# Tuning a minibinder against ribonuclease P protein

The target is the protein component of bacterial ribonuclease P.

Target sequence: MAARYWRRAARRDAIGSPPNNSGSPLPTGSSTHGNLFPREARLVRRGEFDAVYRAGKRRSSSHYTVFLRANELPQSRFGFSIKKALGGAVARNRIRRRLREVVRCHRLEIPAGWDIVIHPKSTVARAPFAALTTDLLRLLKDM

Starting binder: DSRAELERRVRAFLDEAEREVRRLAERGREAAYELWERAEDYFFENFPGASPEARDRLMRIPRKFYDD

Folding the sequences together gives this model.
Amino acid sequence: MAARYWRRAARRDAIGSPPNNSGSPLPTGSSTHGNLFPREARLVRRGEFDAVYRAGKRRSSSHYTVFLRANELPQSRFGFSIKKALGGAVARNRIRRRLREVVRCHRLEIPAGWDIVIHPKSTVARAPFAALTTDLLRLLKDM
Amino acid sequence: DSRAELERRVRAFLDEAEREVRRLAERGREAAYELWERAEDYFFENFPGASPEARDRLMRIPRKFYDD
Repeated sequence: MAARYWRRAARRDAIGSPPNNSGSPLPTGSSTHGNLFPREARLVRRGEFDAVYRAGKRRSSSHYTVFLRANELPQSRFGFSIKKALGGAVARNRIRRRLREVVRCHRLEIPAGWDIVIHPKSTVARAPFAALTTDLLRLLKDM
Repeated sequence: DSRAELERRVRAFLDEAEREVRRLAERGREAAYELWERAEDYFFENFPGASPEARDRLMRIPRKFYDD
């Protein structure tokens, strides 16, 4: 019944062309206190991602879908889940680096106390950095 | 009764979405990804009362489509 609407829309953009970029993991140089995006602010384990998804709080925009879960920590934590359709490993690592930079530069503007999983959409690859920033901060307002 | 109806509708939706994603993935992952984006949007718009378990299942279906 209602499920037919979502299938019909999916046909329209099935053949989009993702960018083909790949990148290495971030440098392993010492990250210590004073880092705006330290290791403690990162979601890494699948169980951490799954807990956020199970909480069911989701917001969406033209550039992102974000999933949210209140945590009991004095800080927010961020994870990135990037669809393989967005490109090869290089392209996806470039997207990841750009989004980490948004978080790093604006972490103090984002409310504390949330686990946040960010799913970029295909529009992220071509968006200016300022647009990525504005859109993410808007999604994370009033959590 | 109302919860049971919601759970039935959610299960039916997830069963259908999983079948369609699997079908499209045989032809190419781009089509499957597009379908999945629409399915995800539809789910959260139409089943806000879905259980945590249903949400977990929803996110497991496309797991192979994301980074490890």

All structures and binding changes here are computed predictions, not laboratory measurements.

## The binder's second and third helices

Round 1. In the starting binder, our first running best, A39 rests against target W6, Y66 meets target S81, I82, K83 and H119, and V10 has no lasting partner. What does V10A/A39H/Y66L do to binding?

Prediction: Binding weakens. No reliable bound structure emerges. Histidine may crowd the target's tryptophan, but no single substitution can be blamed.

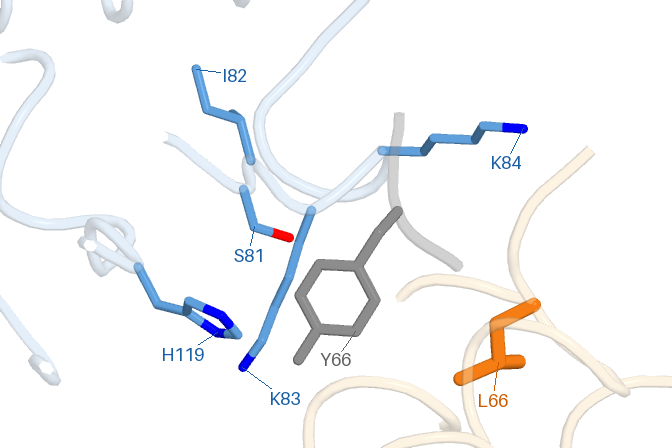
Y66L, with the old side chain gray, the new one orange, and target S81, I82, K83, K84 and H119 blue. Throughout, dashed lines are the polar contacts of just the one model drawn; the discussion ignores those that don't recur across predictions.

Round 2. Binder L35 touches target W6 and A10, while R63 pairs with target D50 beside R46. Does L35M/R63W/Y66W raise, lower or preserve binding?

Prediction: It lowers binding. The binder's placement becomes uncertain. Losing a salt bridge and accommodating two bulky tryptophans could both hurt.

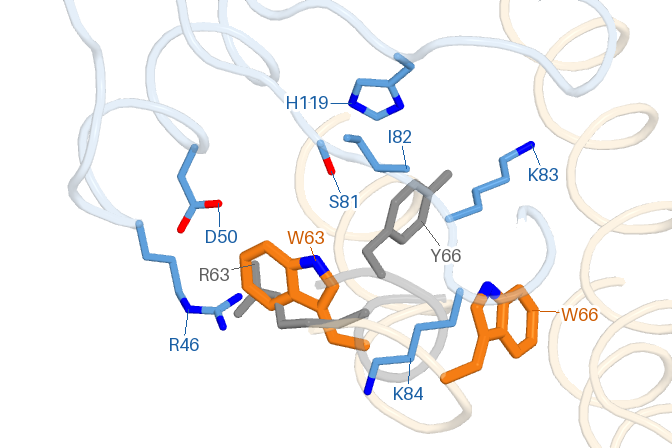
Y66W and R63W with target R46, D50, K83 and H119.

Round 3. Binder E40 pairs with target R58, F44 lies against target R58 and F67, and D56 pairs with target R54. Does E40R/F44Y/D56K weaken or strengthen the association?

Prediction: It weakens it. The complex cannot be modelled confidently, perhaps because the new positive charges repel the target's arginines.

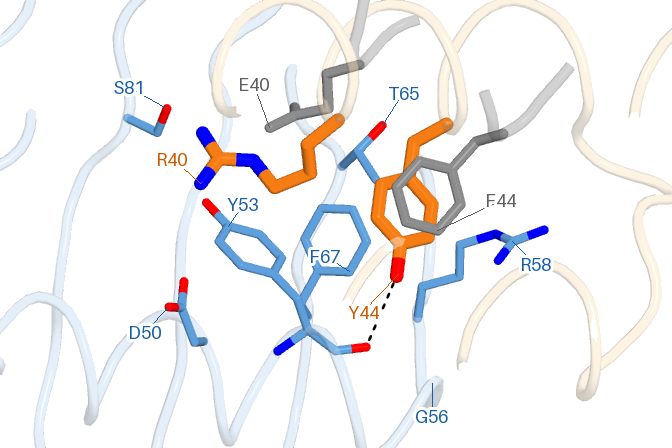
F44Y and E40R with target G56, R58 and F67.

Round 4. Y66F removes only the hydroxyl from the binder ring beside target S81 and H119. Is a colleague right to expect poorer binding?

Prediction: Yes, binding is poorer. No dependable pose shows why, though the hydroxyl may help seat the ring among polar neighbours in this version of the binder.

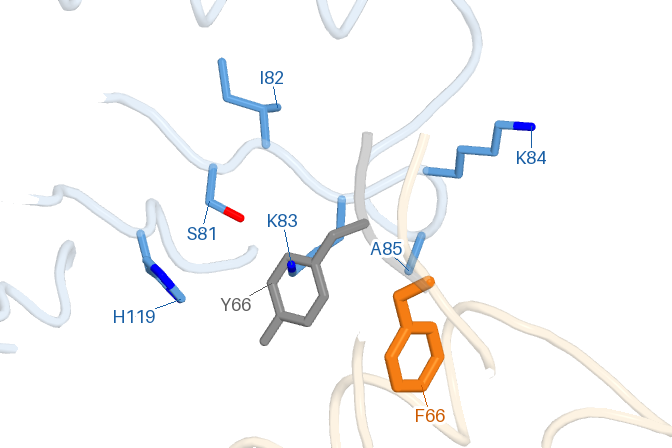
Y66F with target S81, I82, K83 and H119.

Round 5. Binder D56 forms a salt bridge with target R54 but also sits near the target's negative D50. What consequence does D56L have?

Prediction: Binding becomes much stronger. Leucine nestles against both residues, and binder E40 settles against target R58. Removing repulsion and adding nonpolar contact probably outweigh the lost salt bridge. D56L is carried forward into the running best.

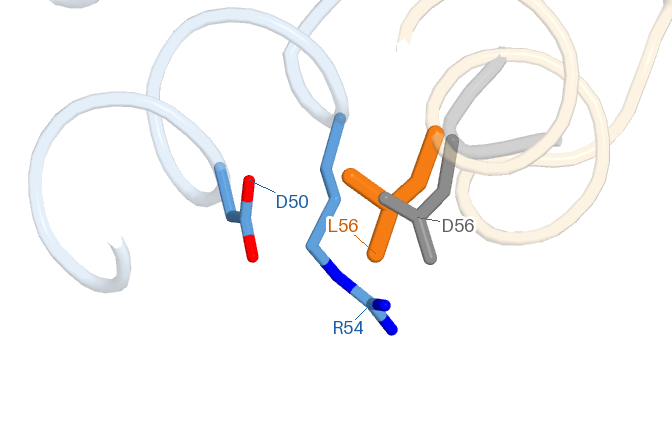
D56L with target D50 and R54.

## The binder's tail and nearby positions

Round 6. Binder D67 forms salt bridges with target R92 and R96, plus a backbone hydrogen bond with target I82. Does D67W raise, lower or preserve binding?

Prediction: It lowers binding. Tryptophan loses those links and only grazes target I82, K83 and K84, while neighbouring hydrogen bonds to K84 disappear. A large neutral ring seems ill suited to this basic patch.

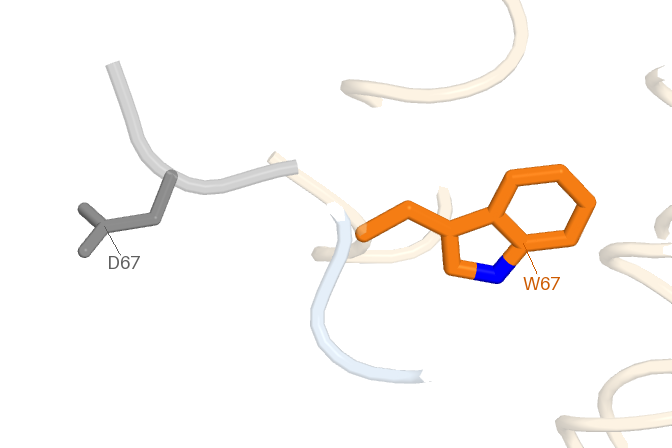
D67W, with no target residue near enough to draw.

Round 7. Binder L35 touches target W6, E53 has no regular partner, and D67 holds the target's arginines. Does L35V/E53W/D67N weaken or strengthen the association?

Prediction: It weakens it greatly. Valine touches target W6 and A10, and the new tryptophan finds no stable contact. Asparagine keeps the backbone bond and hydrogen-bonds to target R92, but cannot form salt bridges, a plausible contributor.

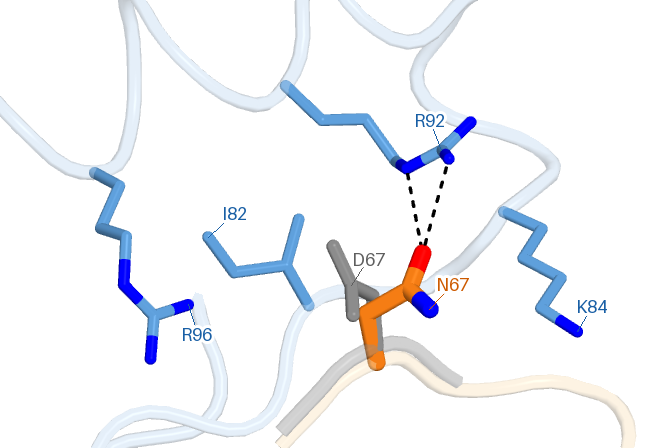
D67N with target I82, K84, R92 and R96.

Round 8. Binder K64 hydrogen-bonds through its backbone to target K84. Is it true that K64Q binds more poorly than the running best?

Prediction: No, binding is comparable. Glutamine keeps the bond, which presumably needs no particular side chain. The running best retains K64.

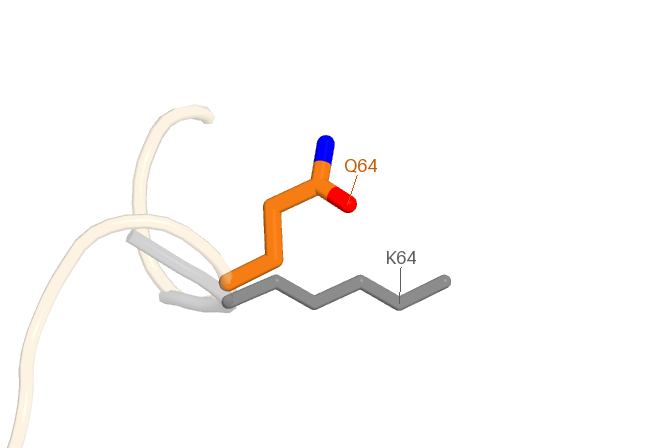
K64Q, with no target residue within drawing range.

## Around target R54, R58 and K84

Round 9. Binder R38 brushes target W6 and D13, D41 pairs with target R58, and L56 lies against target D50 and R54. How does R38K/D41L/L56T affect binding?

Prediction: Binding becomes much weaker. Lysine contacts target W6, R7 and A10 but nears positive R11. Leucine meets target D13 instead of R58, and threonine keeps only target D50. Poorer charge matching and lost packing may both contribute.

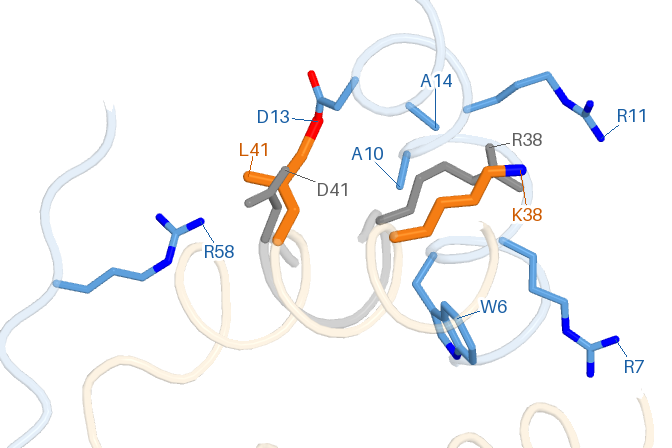
R38K and D41L with target W6, R11, D13 and R58.

Round 10. Binder E40 pairs with target R58, E53 lacks a steady contact, and R55 hydrogen-bonds to the backbone of target R54. Does E40N/E53L/R55E raise, lower or preserve binding?

Prediction: It lowers binding sharply. No convincing complex results, possibly because two polar anchors go at once.

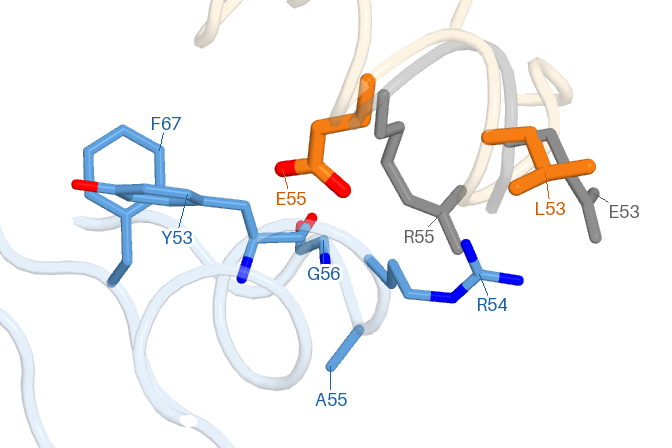
R55E and E53L with target Y53, R54 and G56.

Round 11. Binder R29 has no consistent partner, F44 touches target G56, R58 and F67, and Y66 touches target S81, I82 and K83. Does R29L/F44Y/Y66F weaken or strengthen the association?

Prediction: It strengthens it. Leucine reaches target K84, tyrosine keeps the old ring's partners, and phenylalanine rests on target K83 with a backbone bond to K84. The lysines' hydrocarbon stems may suit these nonpolar groups. Y66F alone lost ground earlier, so either context matters or its companions compensate. All three substitutions join the running best.

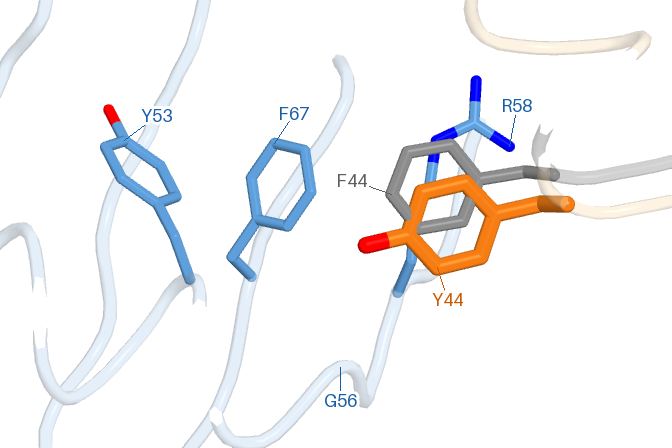
F44Y with target Y53, G56, R58 and F67.

Round 12. Binder E40 and Y44 both contact target R58, while D67 now pairs with target K83. Would a colleague be right that E40F/Y44M/D67E binds more poorly?

Prediction: Yes, far more poorly. The docking is unresolved, but stripping both an acid and a ring from their places beside target R58 is a possible cause.

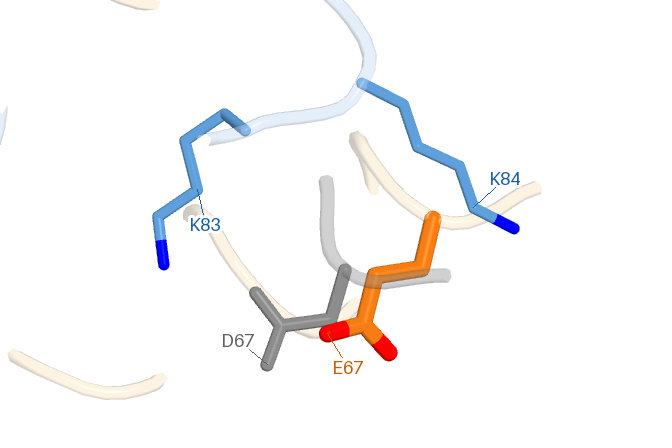
D67E with target K83 and K84.

Round 13. Binder Y44 lies against target R58, R63 pairs with target D50, and D67 with target K83. What does Y44R/R63Y/D67Q do to binding?

Prediction: Binding becomes much weaker. There is no trustworthy structure to inspect. The variant removes two salt-bridging charges and may introduce repulsion with target R58.

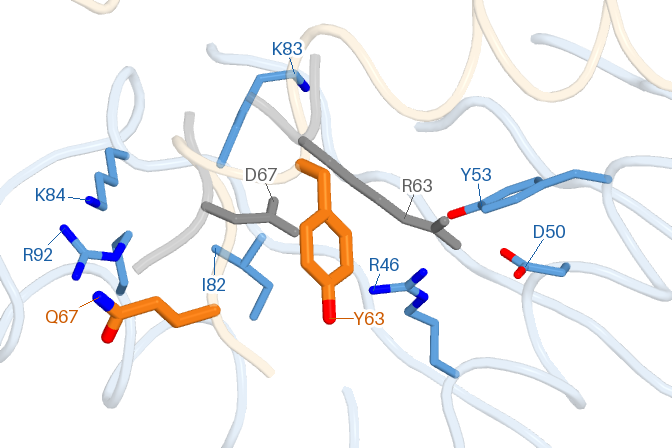
R63Y and D67Q with target R46, D50, K83 and R92.

Round 14. Binder R55 touches target G56 and hydrogen-bonds to the backbone of target R54. Does R55E alone raise, lower or preserve binding?

Prediction: It lowers binding steeply. No clear binding mode remains. Glutamate cannot donate a hydrogen bond to a backbone carbonyl as arginine can, which may also help explain round 10.

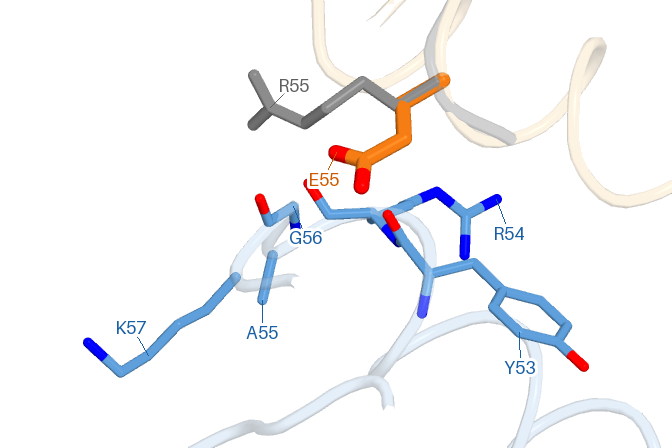
R55E with target R54, A55, G56 and K57.

## From target W6 across to F67

Round 15. Binder L35 and R38 both lean on target W6, with R38 also bonding to its backbone, while L56 touches target D50, Y53 and R54. Does L35R/R38W/L56R weaken or strengthen the association?

Prediction: It weakens it markedly. The binder finds no assured position. Both new arginines replace leucines near target arginines, plausibly exchanging packing for repulsion.

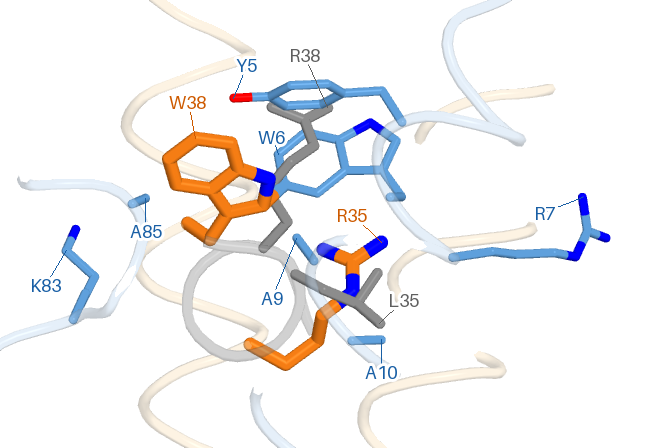
R38W and L35R with target W6, R7, A9 and A10.

Round 16. Binder E16 pairs with target R7, E37 skims target K121, and R38 contacts target W6 and A9. Does E16W/E37W/R38M bind more poorly, as a colleague suspects?

Prediction: Yes, by a wide margin. Binder W16 and M38 touch target W6, and W37 reaches target A10, D13 and K121, but the binder shifts. The added packing apparently cannot replace the lost salt bridge and backbone hydrogen bond.

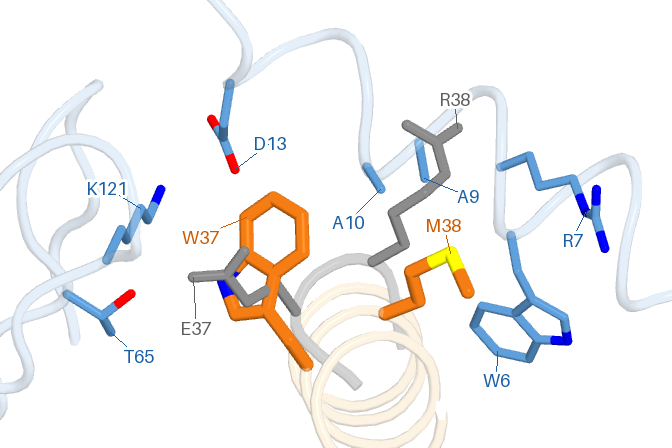
R38M and E37W with target W6, A10, D13 and K121.

Round 17. Binder E16 and D67 pair with target R7 and K83 respectively, and M59 sits against target Y53 and F67. What follows from E16Q/M59I/D67A?

Prediction: Binding becomes much weaker. Isoleucine keeps both aromatic partners, but glutamine disengages, alanine only brushes target K84, and the binder moves. The missing salt bridges are the likelier explanation.

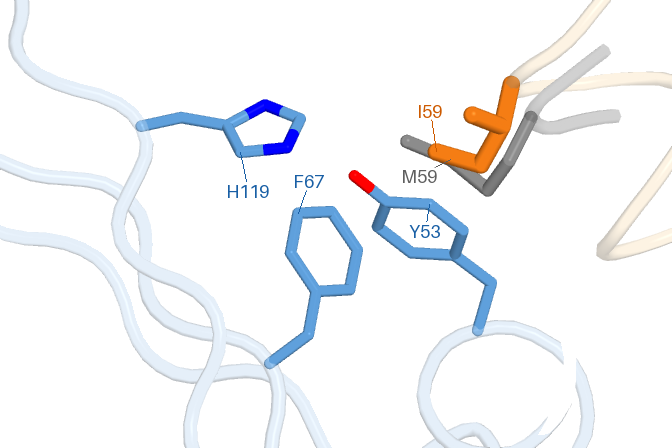
M59I with target Y53, F67 and H119.

Round 18. Binder E20 touches target R7, R38 holds target W6, and L56 spans target D50, Y53 and R54. Does E20G/R38L/L56I raise, lower or preserve binding?

Prediction: It lowers binding. Glycine and leucine hardly reach the target, isoleucine misses target Y53, and binder F13 and Y42 lose target W6. A looser fit around that tryptophan may be responsible.

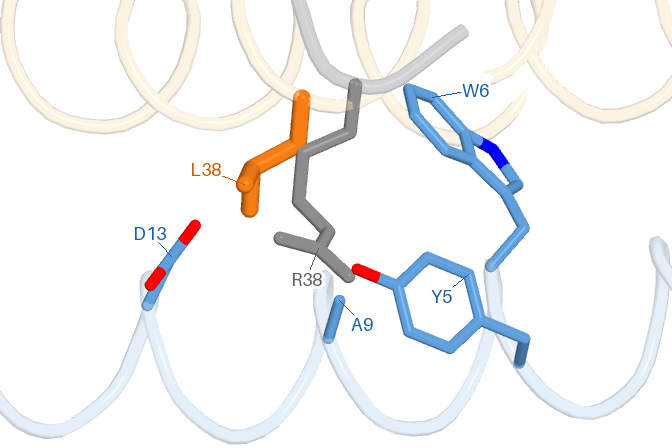
R38L with target Y5, W6, A9 and D13.

Round 19. Binder E40 both lies against target R58 and pairs with its charge. Does E40L weaken or strengthen the association?

Prediction: It weakens it. Leucine touches target R58 and F67 but gives up the salt bridge. Unlike the former binder D56, this acid has no evident repulsion to relieve, so its charge probably earns its place.

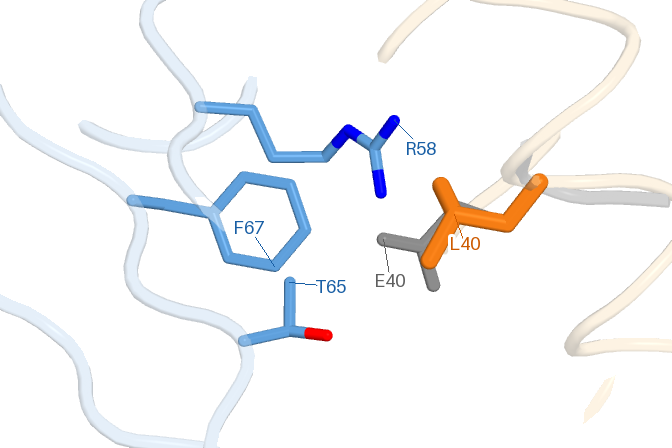
E40L with target R58, T65 and F67.

## The whole interface

The best design is the round 11 variant, carrying R29L/F44Y/D56L/Y66F. It is predicted to bind far better than the start, with a confidently modelled interface.

Final binder: DSRAELERRVRAFLDEAEREVRRLAERGLEAAYELWERAEDYFYENFPGASPEARLRLMRIPRKFFDD

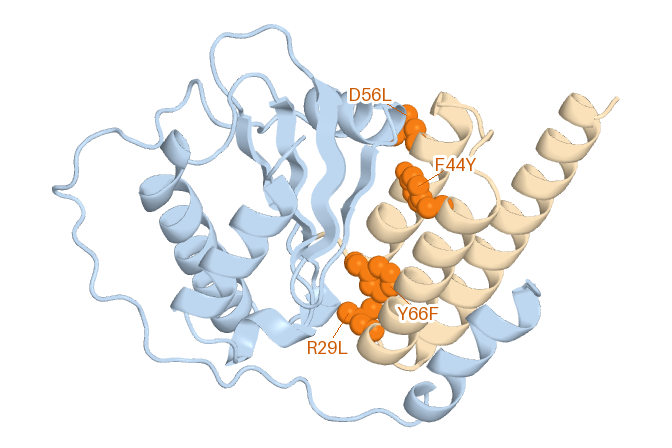
The final complex, with the target pale blue, the binder pale orange, and side chains that differ from the start as orange spheres.

The predictions favor leucine at binder position 56, against target D50, Y53 and R54; this is the only gain traced to one substitution. Single substitutions also support an arginine at binder 55 to bond with the target backbone, an acid at 40 facing target R58, and aspartate over tryptophan at 67.

Evidence elsewhere comes from combined substitutions and modelled contacts. The favored binder surrounds target W6 with F13, A17, L35, R38, a small A39 and Y42. Its E16, D41 and R63 complement target R7, R58 and D50, respectively. It keeps aromatic rings at 44 and 66, with nonpolar side chains at 29 and 59.

The predictions argue against reversing or erasing well-matched charges, placing positive residues near the target's arginines, and adding bulk at the expense of polar bonds. They favor trading a salt bridge for nonpolar contact only at position 56, where the original acid also faces a like charge.